Scientist: The target is an anti-sigma factor antagonist from Acidimicrobiia, or possibly one domain of it.

Target sequence: MSCRGSPEVLGNITAQRRGSWVVVTASGELDLATVPALRSASNQALQLGDDQPRIAVNLTSVELIDSTCLGLLIGLRRKVKQRDGQLVVLTNERIDQILDATDTSSLFERSDTLPPFNDD

Starting minibinder: PKLTKEEIKKKAEEIAEERKDKESPEEVIDALEELLDEYDVDEDDKQEVAYAAYILVVREKKNN

Predicted starting complex, target first:
């Protein structure tokens, strides 16, 4: 099997370095069944990143996210901030509604576009 | 000292209940992290238990 760019494919969640950013991409429903995959992708993103990592979590194709998976994202955010990095979450309307309902929208820097991958 | 998952959950719920109306979510998460650092809580338990419990408490209060 050819591994170019060495993305981690864990179910439907991938982590791939793009320029100075690592992009974690998920789709569908993020719930207890996907916790191991999301945890593994988050850990891989931290390993793929620089000393001051820039991580983009692409949830634009995600339909649902539960509290456990949100907790994983909070943990990822904390680890990135501890290293003076940057975490951006790409959301859709449903994810925005969930973040508002759980009062977590202010914890995340949100965007509707991917970061420029050639900014180093 | 080590905490069971039930004790971690209870501490997270207590901090969320006490602080969520008075402090920003980031301040509450930071306070929870500082408390859990006093106990030997691994990162997986912080993420899957403590932060999840905080989120559920906040969600339940907004639904009331």

Colleague: Every structure and outcome here is a computer prediction, with no binding measured.

Scientist: The first round changes the binder's third helix: Q to F at position 47 and E to K at position 48. Q47 rests against the target's L72 and G75, while E48 touches T68 and forms a salt bridge with R39. What happens?

Colleague: Predicted affinity falls sharply, and the binder has no reliable placement. A lysine facing the target's R39 would turn attraction into repulsion, though the phenylalanine may contribute too.

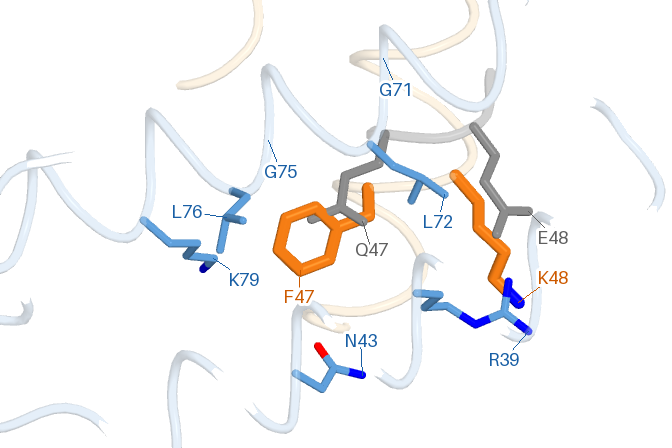
Q to F at position 47 and E to K at position 48 near the target's R39, L72 and G75, with old side chains gray, new ones orange and target residues blue. The close-ups each come from a single predicted structure, whose polar contacts are dashed; only those that persist from model to model count as bonds in the text.

Scientist: Back on the starting design, what about I to K at position 29 and K to R at position 62? I29, in the second helix, touches the target's I74. K62, in the third, touches A101 and hydrogen-bonds to the D100 backbone.

Colleague: Again predicted affinity falls steeply, with no trustworthy arrangement. Putting a charge against the target's nonpolar I74 could be costly, but the two changes can't be separated.

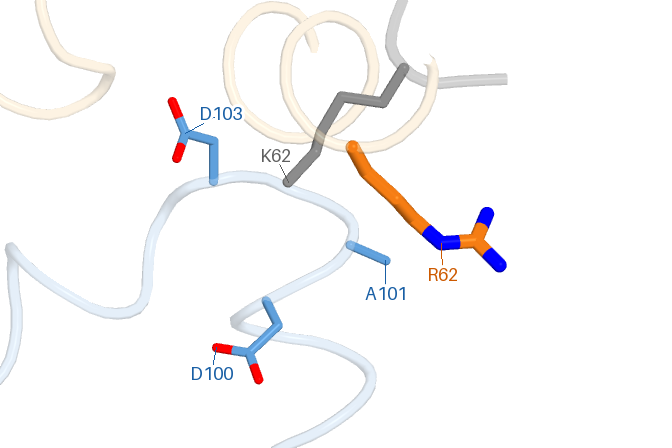
K to R at position 62, laid onto the parent's pose, near the target's D100, A101 and D103.

Scientist: Next comes D to E at position 44 with Q to Y at position 47. D44 only grazes the target's R39, and Q47 lies against L72 and G75.

Colleague: Predicted affinity holds about level, so the parent stays. The longer E44 makes a salt bridge with the target's R39, and Y47 adds contact with K79, without apparent net benefit.

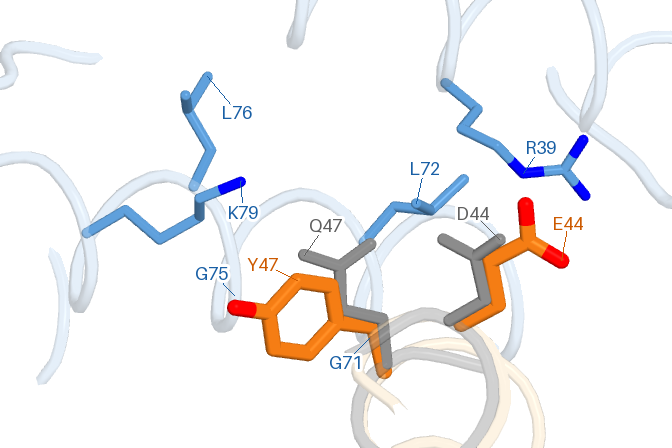
D to E at position 44 and Q to Y at position 47 beside the target's R39, L72 and K79.

Scientist: And E to S at position 33 with I to V at position 55? E33 pairs with the target's R78, and I55 sits against S67, L70, I74 and T102.

Colleague: Predicted affinity rises, and this becomes the parent. S33 hydrogen-bonds to the target's R78, while V55 keeps its neighbors except I74. Shorter side chains may let the helices seat more comfortably, though neither change can be credited alone.

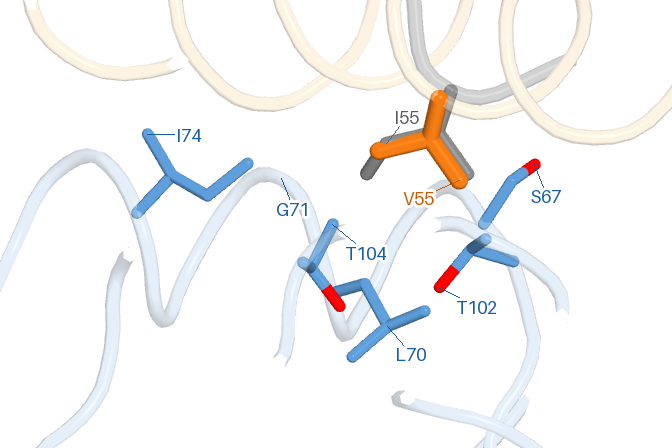
I to V at position 55 among the target's S67, L70, I74 and T102.

Scientist: Now take E to D at position 26 and Y to F at position 51. E26 forms salt bridges with the target's R77 and K81. Y51 lies across G71, I74, G75 and R78, hydrogen-bonding to that arginine.

Colleague: There is a large fall in predicted affinity. D26 keeps its salt bridges, but F51 loses the target's G75 and R78 while picking up L70. The missing hydroxyl is the likelier cause, since it could hold the ring in position.

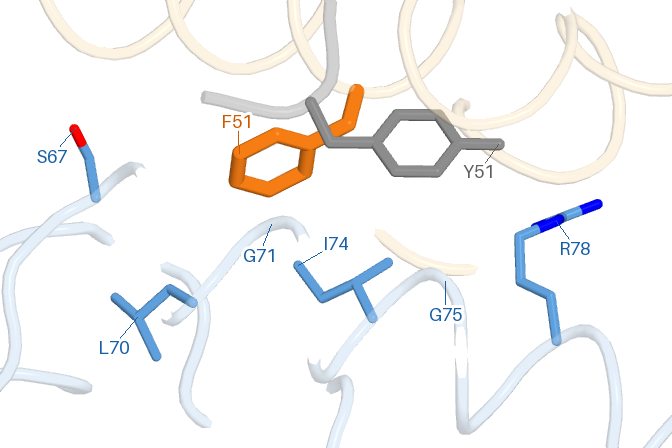
Y to F at position 51 near the target's G71, I74, G75 and R78.

Scientist: How about E to M at position 26 and K to Y at position 62? E26 pairs with the target's R77 and K81, while K62 bonds to the D100 backbone and pairs with D103.

Colleague: Predicted affinity falls a long way, and the docking becomes uncertain. Both changes remove a charge that complements the target, so either or both could be responsible.

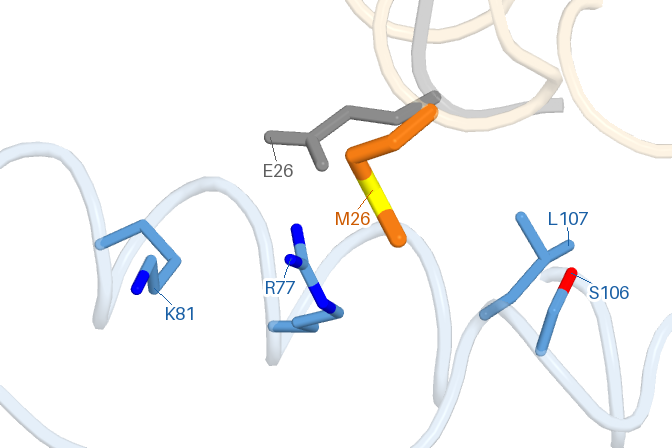
E to M at position 26 near the target's R77, K81 and L107.

Scientist: What of Q to F at position 47 with L to F at position 56? In this parent, Q47 touches the target's L72 and G75 and hydrogen-bonds to K79. L56 leans on S67.

Colleague: The fall in predicted affinity is severe, with no dependable complex to inspect. Added bulk may crowd the interface, but tyrosine was tolerated at 47, so size there is an incomplete explanation.

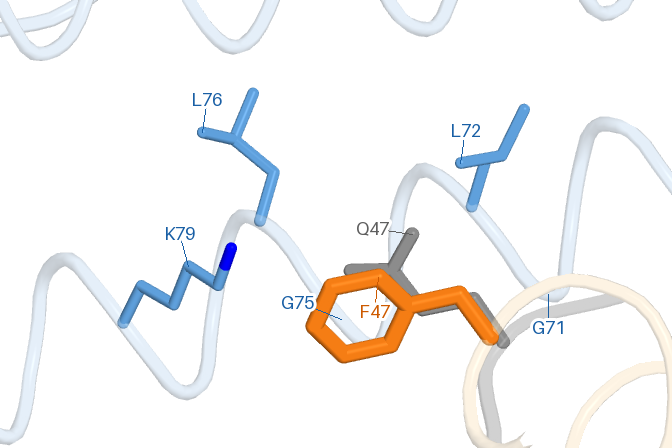
Q to F at position 47 facing the target's L72, G75 and K79.

Scientist: Suppose we take Q to N at position 47 and K to R at position 62. Q47 reaches the target's L72, G75 and K79, and K62 holds D100 and D103.

Colleague: Predicted affinity falls sharply, and the binder shifts. N47 bonds to the target's R78 instead, while R62 loses D100 and scarcely reaches D103. New salt bridges form elsewhere, but apparently don't compensate for the disturbed fit.

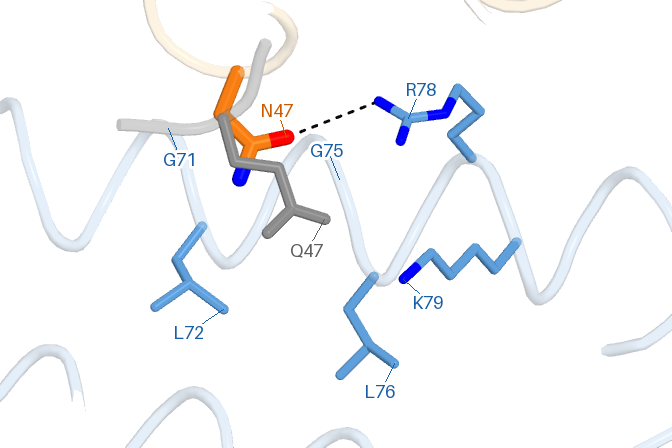
Q to N at position 47 near the target's L72, R78 and K79.

Scientist: Then S to D at position 33 and Q to V at position 47? S33 hydrogen-bonds to the target's R78, and Q47 meets L72, G75 and K79.

Colleague: Here predicted affinity falls. D33 forms a salt bridge with the target's R78, and V47 retains only L72. Valine's branched shape suits helices poorly, which may matter, as may restoring an acid at 33.

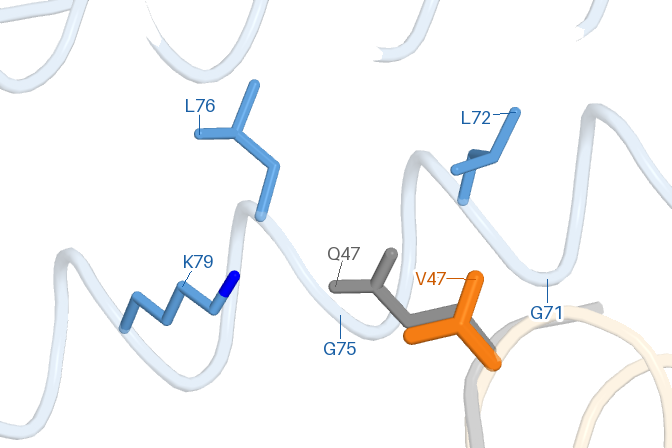
Q to V at position 47 beside the target's L72, G75 and K79.

Scientist: What follows from E to K at position 26 and E to P at position 48? E26 pairs with the target's R77 and K81. E48 pairs with R39 and touches V35, T68 and L72.

Colleague: A steep fall in predicted affinity, with no convincing placement. K26 would face like charges, while P48 gives up a salt bridge and probably distorts the binder's third helix.

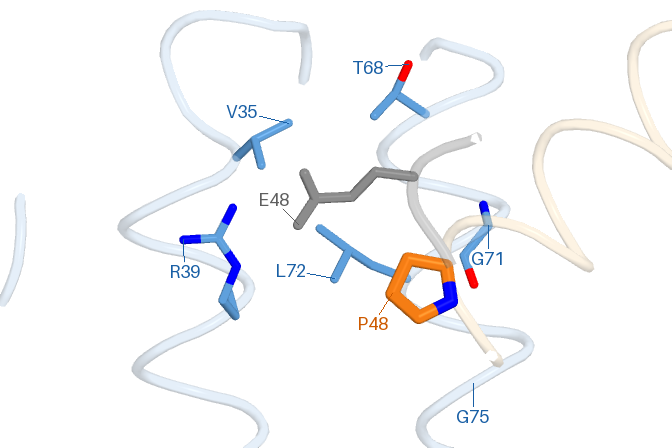
E to P at position 48, laid onto the parent's pose, near the target's V35, R39, T68 and L72.

Scientist: Consider K to V at position 20 and L to D at position 56. K20, in the first helix, has no lasting target contact, while L56 touches the target's S67.

Colleague: Predicted affinity rises, giving a new parent. D56 hydrogen-bonds to the target's S67, and the binder's V58 regains contact with T102. A polar partner plausibly suits that serine better than leucine does, although V20, still without steady contact, could act through the fold.

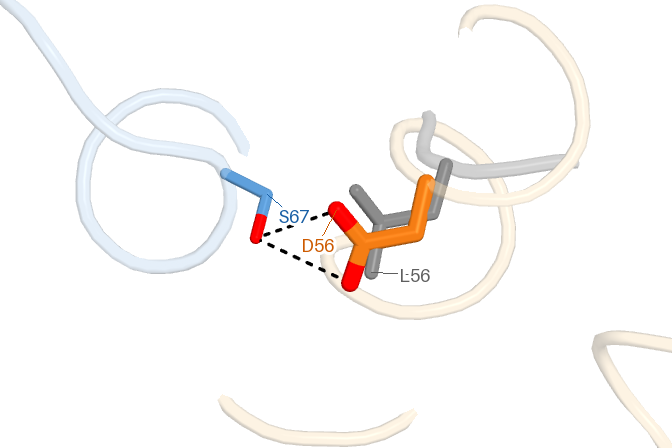
L to D at position 56 beside the target's S67.

Scientist: And E to D at position 26 with D to E at position 44? E26 pairs with the target's R77 and K81, and D44 just brushes R39.

Colleague: Predicted affinity is essentially unchanged, and we keep the parent. D26 preserves its salt bridges, and E44 again pairs with the target's R39. Tolerance of D26 here points further toward F51 as the cause of the earlier fall.

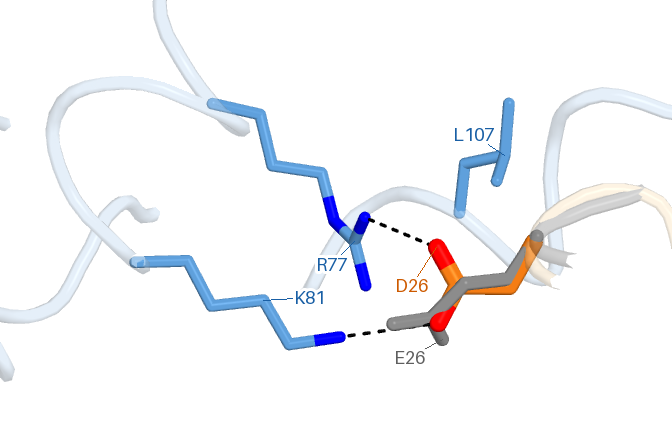
E to D at position 26 near the target's R77, K81 and L107.

Scientist: Next is P to S at position 25 with Q to V at position 47. P25, early in the second helix, touches the target's L107. Q47 contacts L72, G75 and K79.

Colleague: Predicted affinity falls, even though S25 keeps the target's L107 and adds hydrogen bonding to D103. V47 again touches only L72. Both valine variants fare worse, which casts suspicion on it, but losing proline's rigidity could also count.

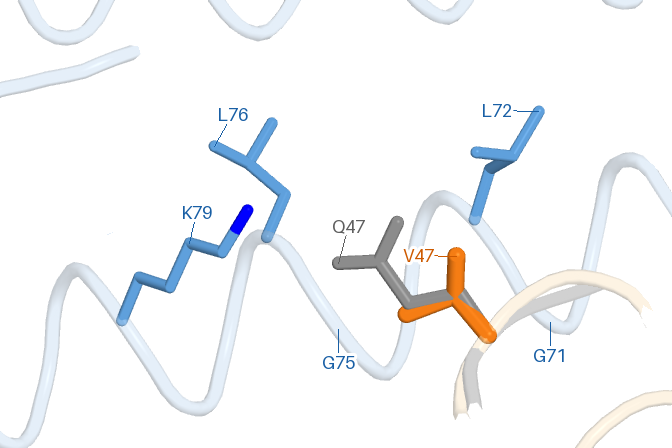
Q to V at position 47 with the target's L72, G75 and K79.

Scientist: What about P to N at position 1 and Q to A at position 47? P1, at the binder's tip, makes no steady contact. Q47 still meets the target's L72, G75 and K79.

Colleague: This time predicted affinity rises, and both changes enter the parent. N1 has no steady partner, and A47 touches only the target's L72, just as valine did, so contacts don't explain the gain. Alanine's strong helix preference might, though N1 could contribute.

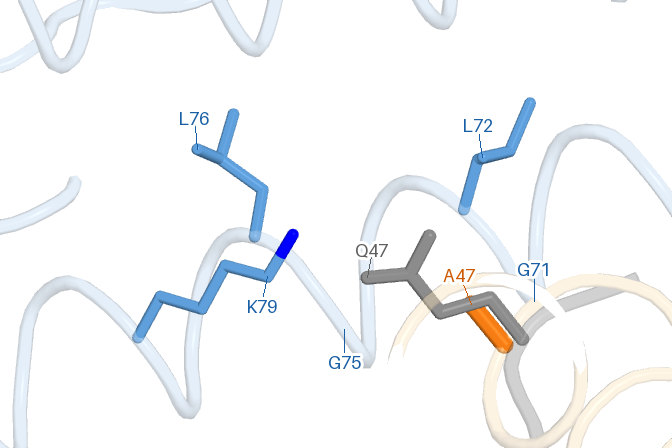
Q to A at position 47 facing the target's L72, G75 and K79.

Scientist: From there, what do A to H at position 47 and K to H at position 62 do? A47 touches the target's L72, and K62 bonds to the D100 backbone.

Colleague: They make predicted affinity fall. H47 extends to the target's G75 and K79, while H62 touches D103 but loses the backbone bond. Every replacement of the binder's K62 has accompanied a fall, suggesting lysine's reach and charged tip matter, though none was tested alone.

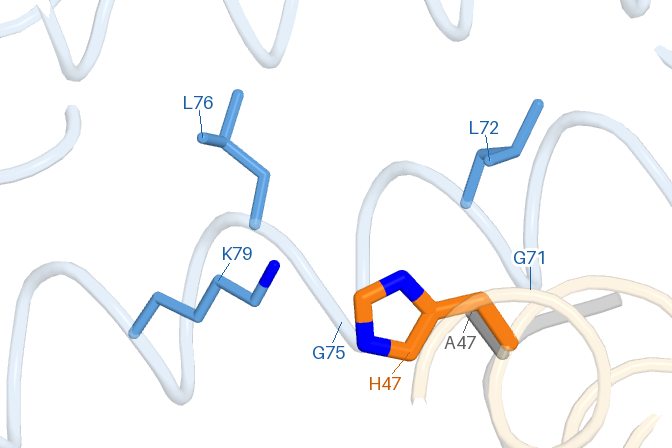
A to H at position 47 near the target's L72, G75 and K79.

Scientist: How do E to S at position 26 and R to L at position 59 fare? E26 pairs with the target's R77 and K81, and R59 rests on T102.

Colleague: Predicted affinity hardly moves, so neither is kept. S26 gives up the salt bridges, and L59 touches the target's A101 as well as T102. Either those bridges are dispensable or the leucine offsets their loss.

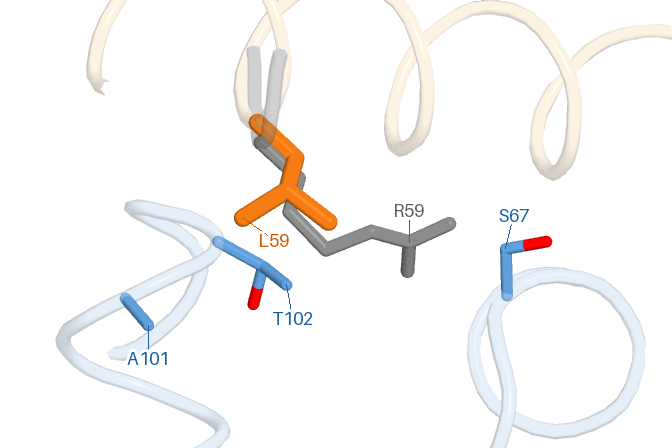
R to L at position 59 beside the target's A101 and T102.

Scientist: Now A to M at position 47 and Y to L at position 51? A47 touches the target's L72, while Y51 spans G71, I74 and G75 and bonds to R78.

Colleague: Predicted affinity falls heavily. M47 adds the target's G75 and K79, but L51 loses G75 and R78, as phenylalanine did. That shared loss suggests tyrosine's ring and hydroxyl work together, though methionine may share the blame.

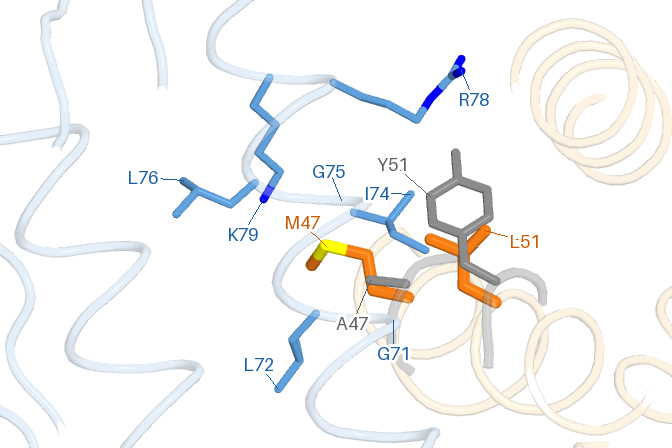
A to M at position 47 and Y to L at position 51 near the target's L72, I74, G75 and R78.

Scientist: What about D to G at position 30 and E to D at position 48? D30 pairs with the target's R78. E48 pairs with R39 and lies against V35, T68 and L72.

Colleague: The result is a fall in predicted affinity. G30 loses its salt bridge and may loosen the helix. D48 keeps the target's R39 but loses the other contacts, suggesting glutamate's length matters along with its charge.

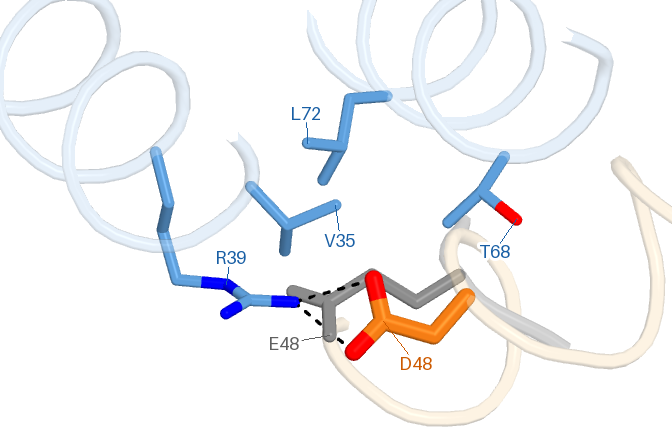
E to D at position 48 among the target's V35, R39, T68 and L72.

Scientist: And P to G at position 25 with A to S at position 52? P25 touches the target's L107, and A52 sits against S67.

Colleague: Predicted affinity falls, so the parent stands. G25 nearly loses the target's L107, while S52 hydrogen-bonds to S67 and T68. Those bonds may merely replace bonds to water, and glycine may make the second helix too flexible.

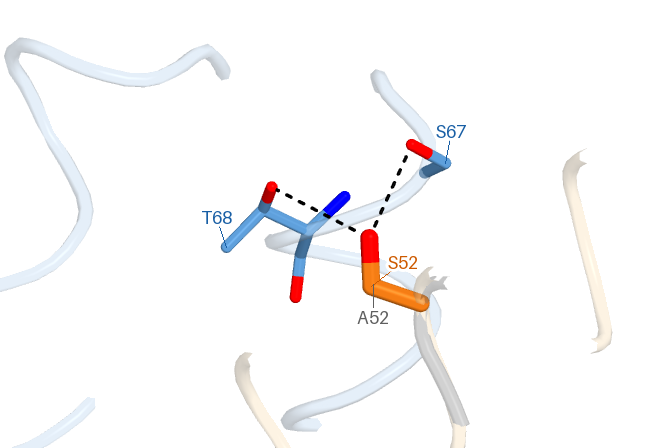
A to S at position 52 beside the target's S67 and T68.

Scientist: Which design is best overall, and what does this target want?

Colleague: The best carries N1, V20, S33, A47, V55 and D56, with predicted affinity far above the start and a confidently modelled interface.

Final sequence: NKLTKEEIKKKAEEIAEERVDKESPEEVIDALSELLDEYDVDEDDKAEVAYAAYVDVVREKKNN

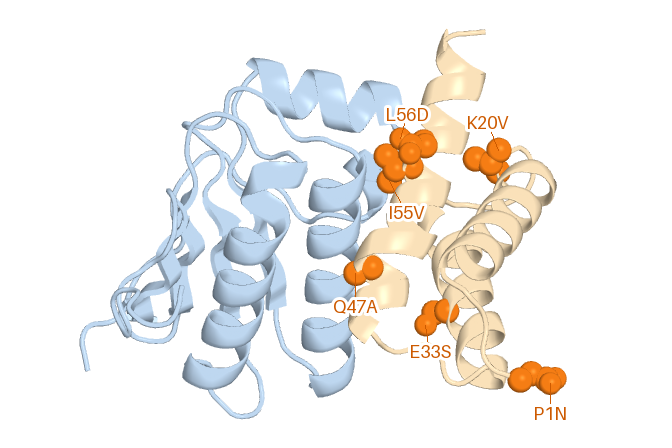
The final complex, with the target pale blue, the binder pale orange and side chains that differ from the start as orange spheres.

Colleague: Changes came in pairs, so individual preferences are inferences. The predictions favor a third helix carrying Y51 across the target's G71, I74 and G75, bonded to R78. They favor a long acid at binder position 48 for the target's R39, and lysine at 62 for the D100 backbone. Between these, the preferred binder has compact A47, A52 and V55, with polar D56 facing the target's S67.

In the binder's second helix, they favor P25 against the target's L107, nonpolar I29 against I74, and D30 and S33 around R78. Binder position 26 accepts either acid, and serine when paired with L59.

The predictions discourage positive charges facing the target's arginines, proline at binder position 48, phenylalanine or valine at 47, and replacing Y51 or K62. Extra salt bridges and hydrogen bonds often bring no predicted gain, so preserving the fit appears to matter more than adding contacts.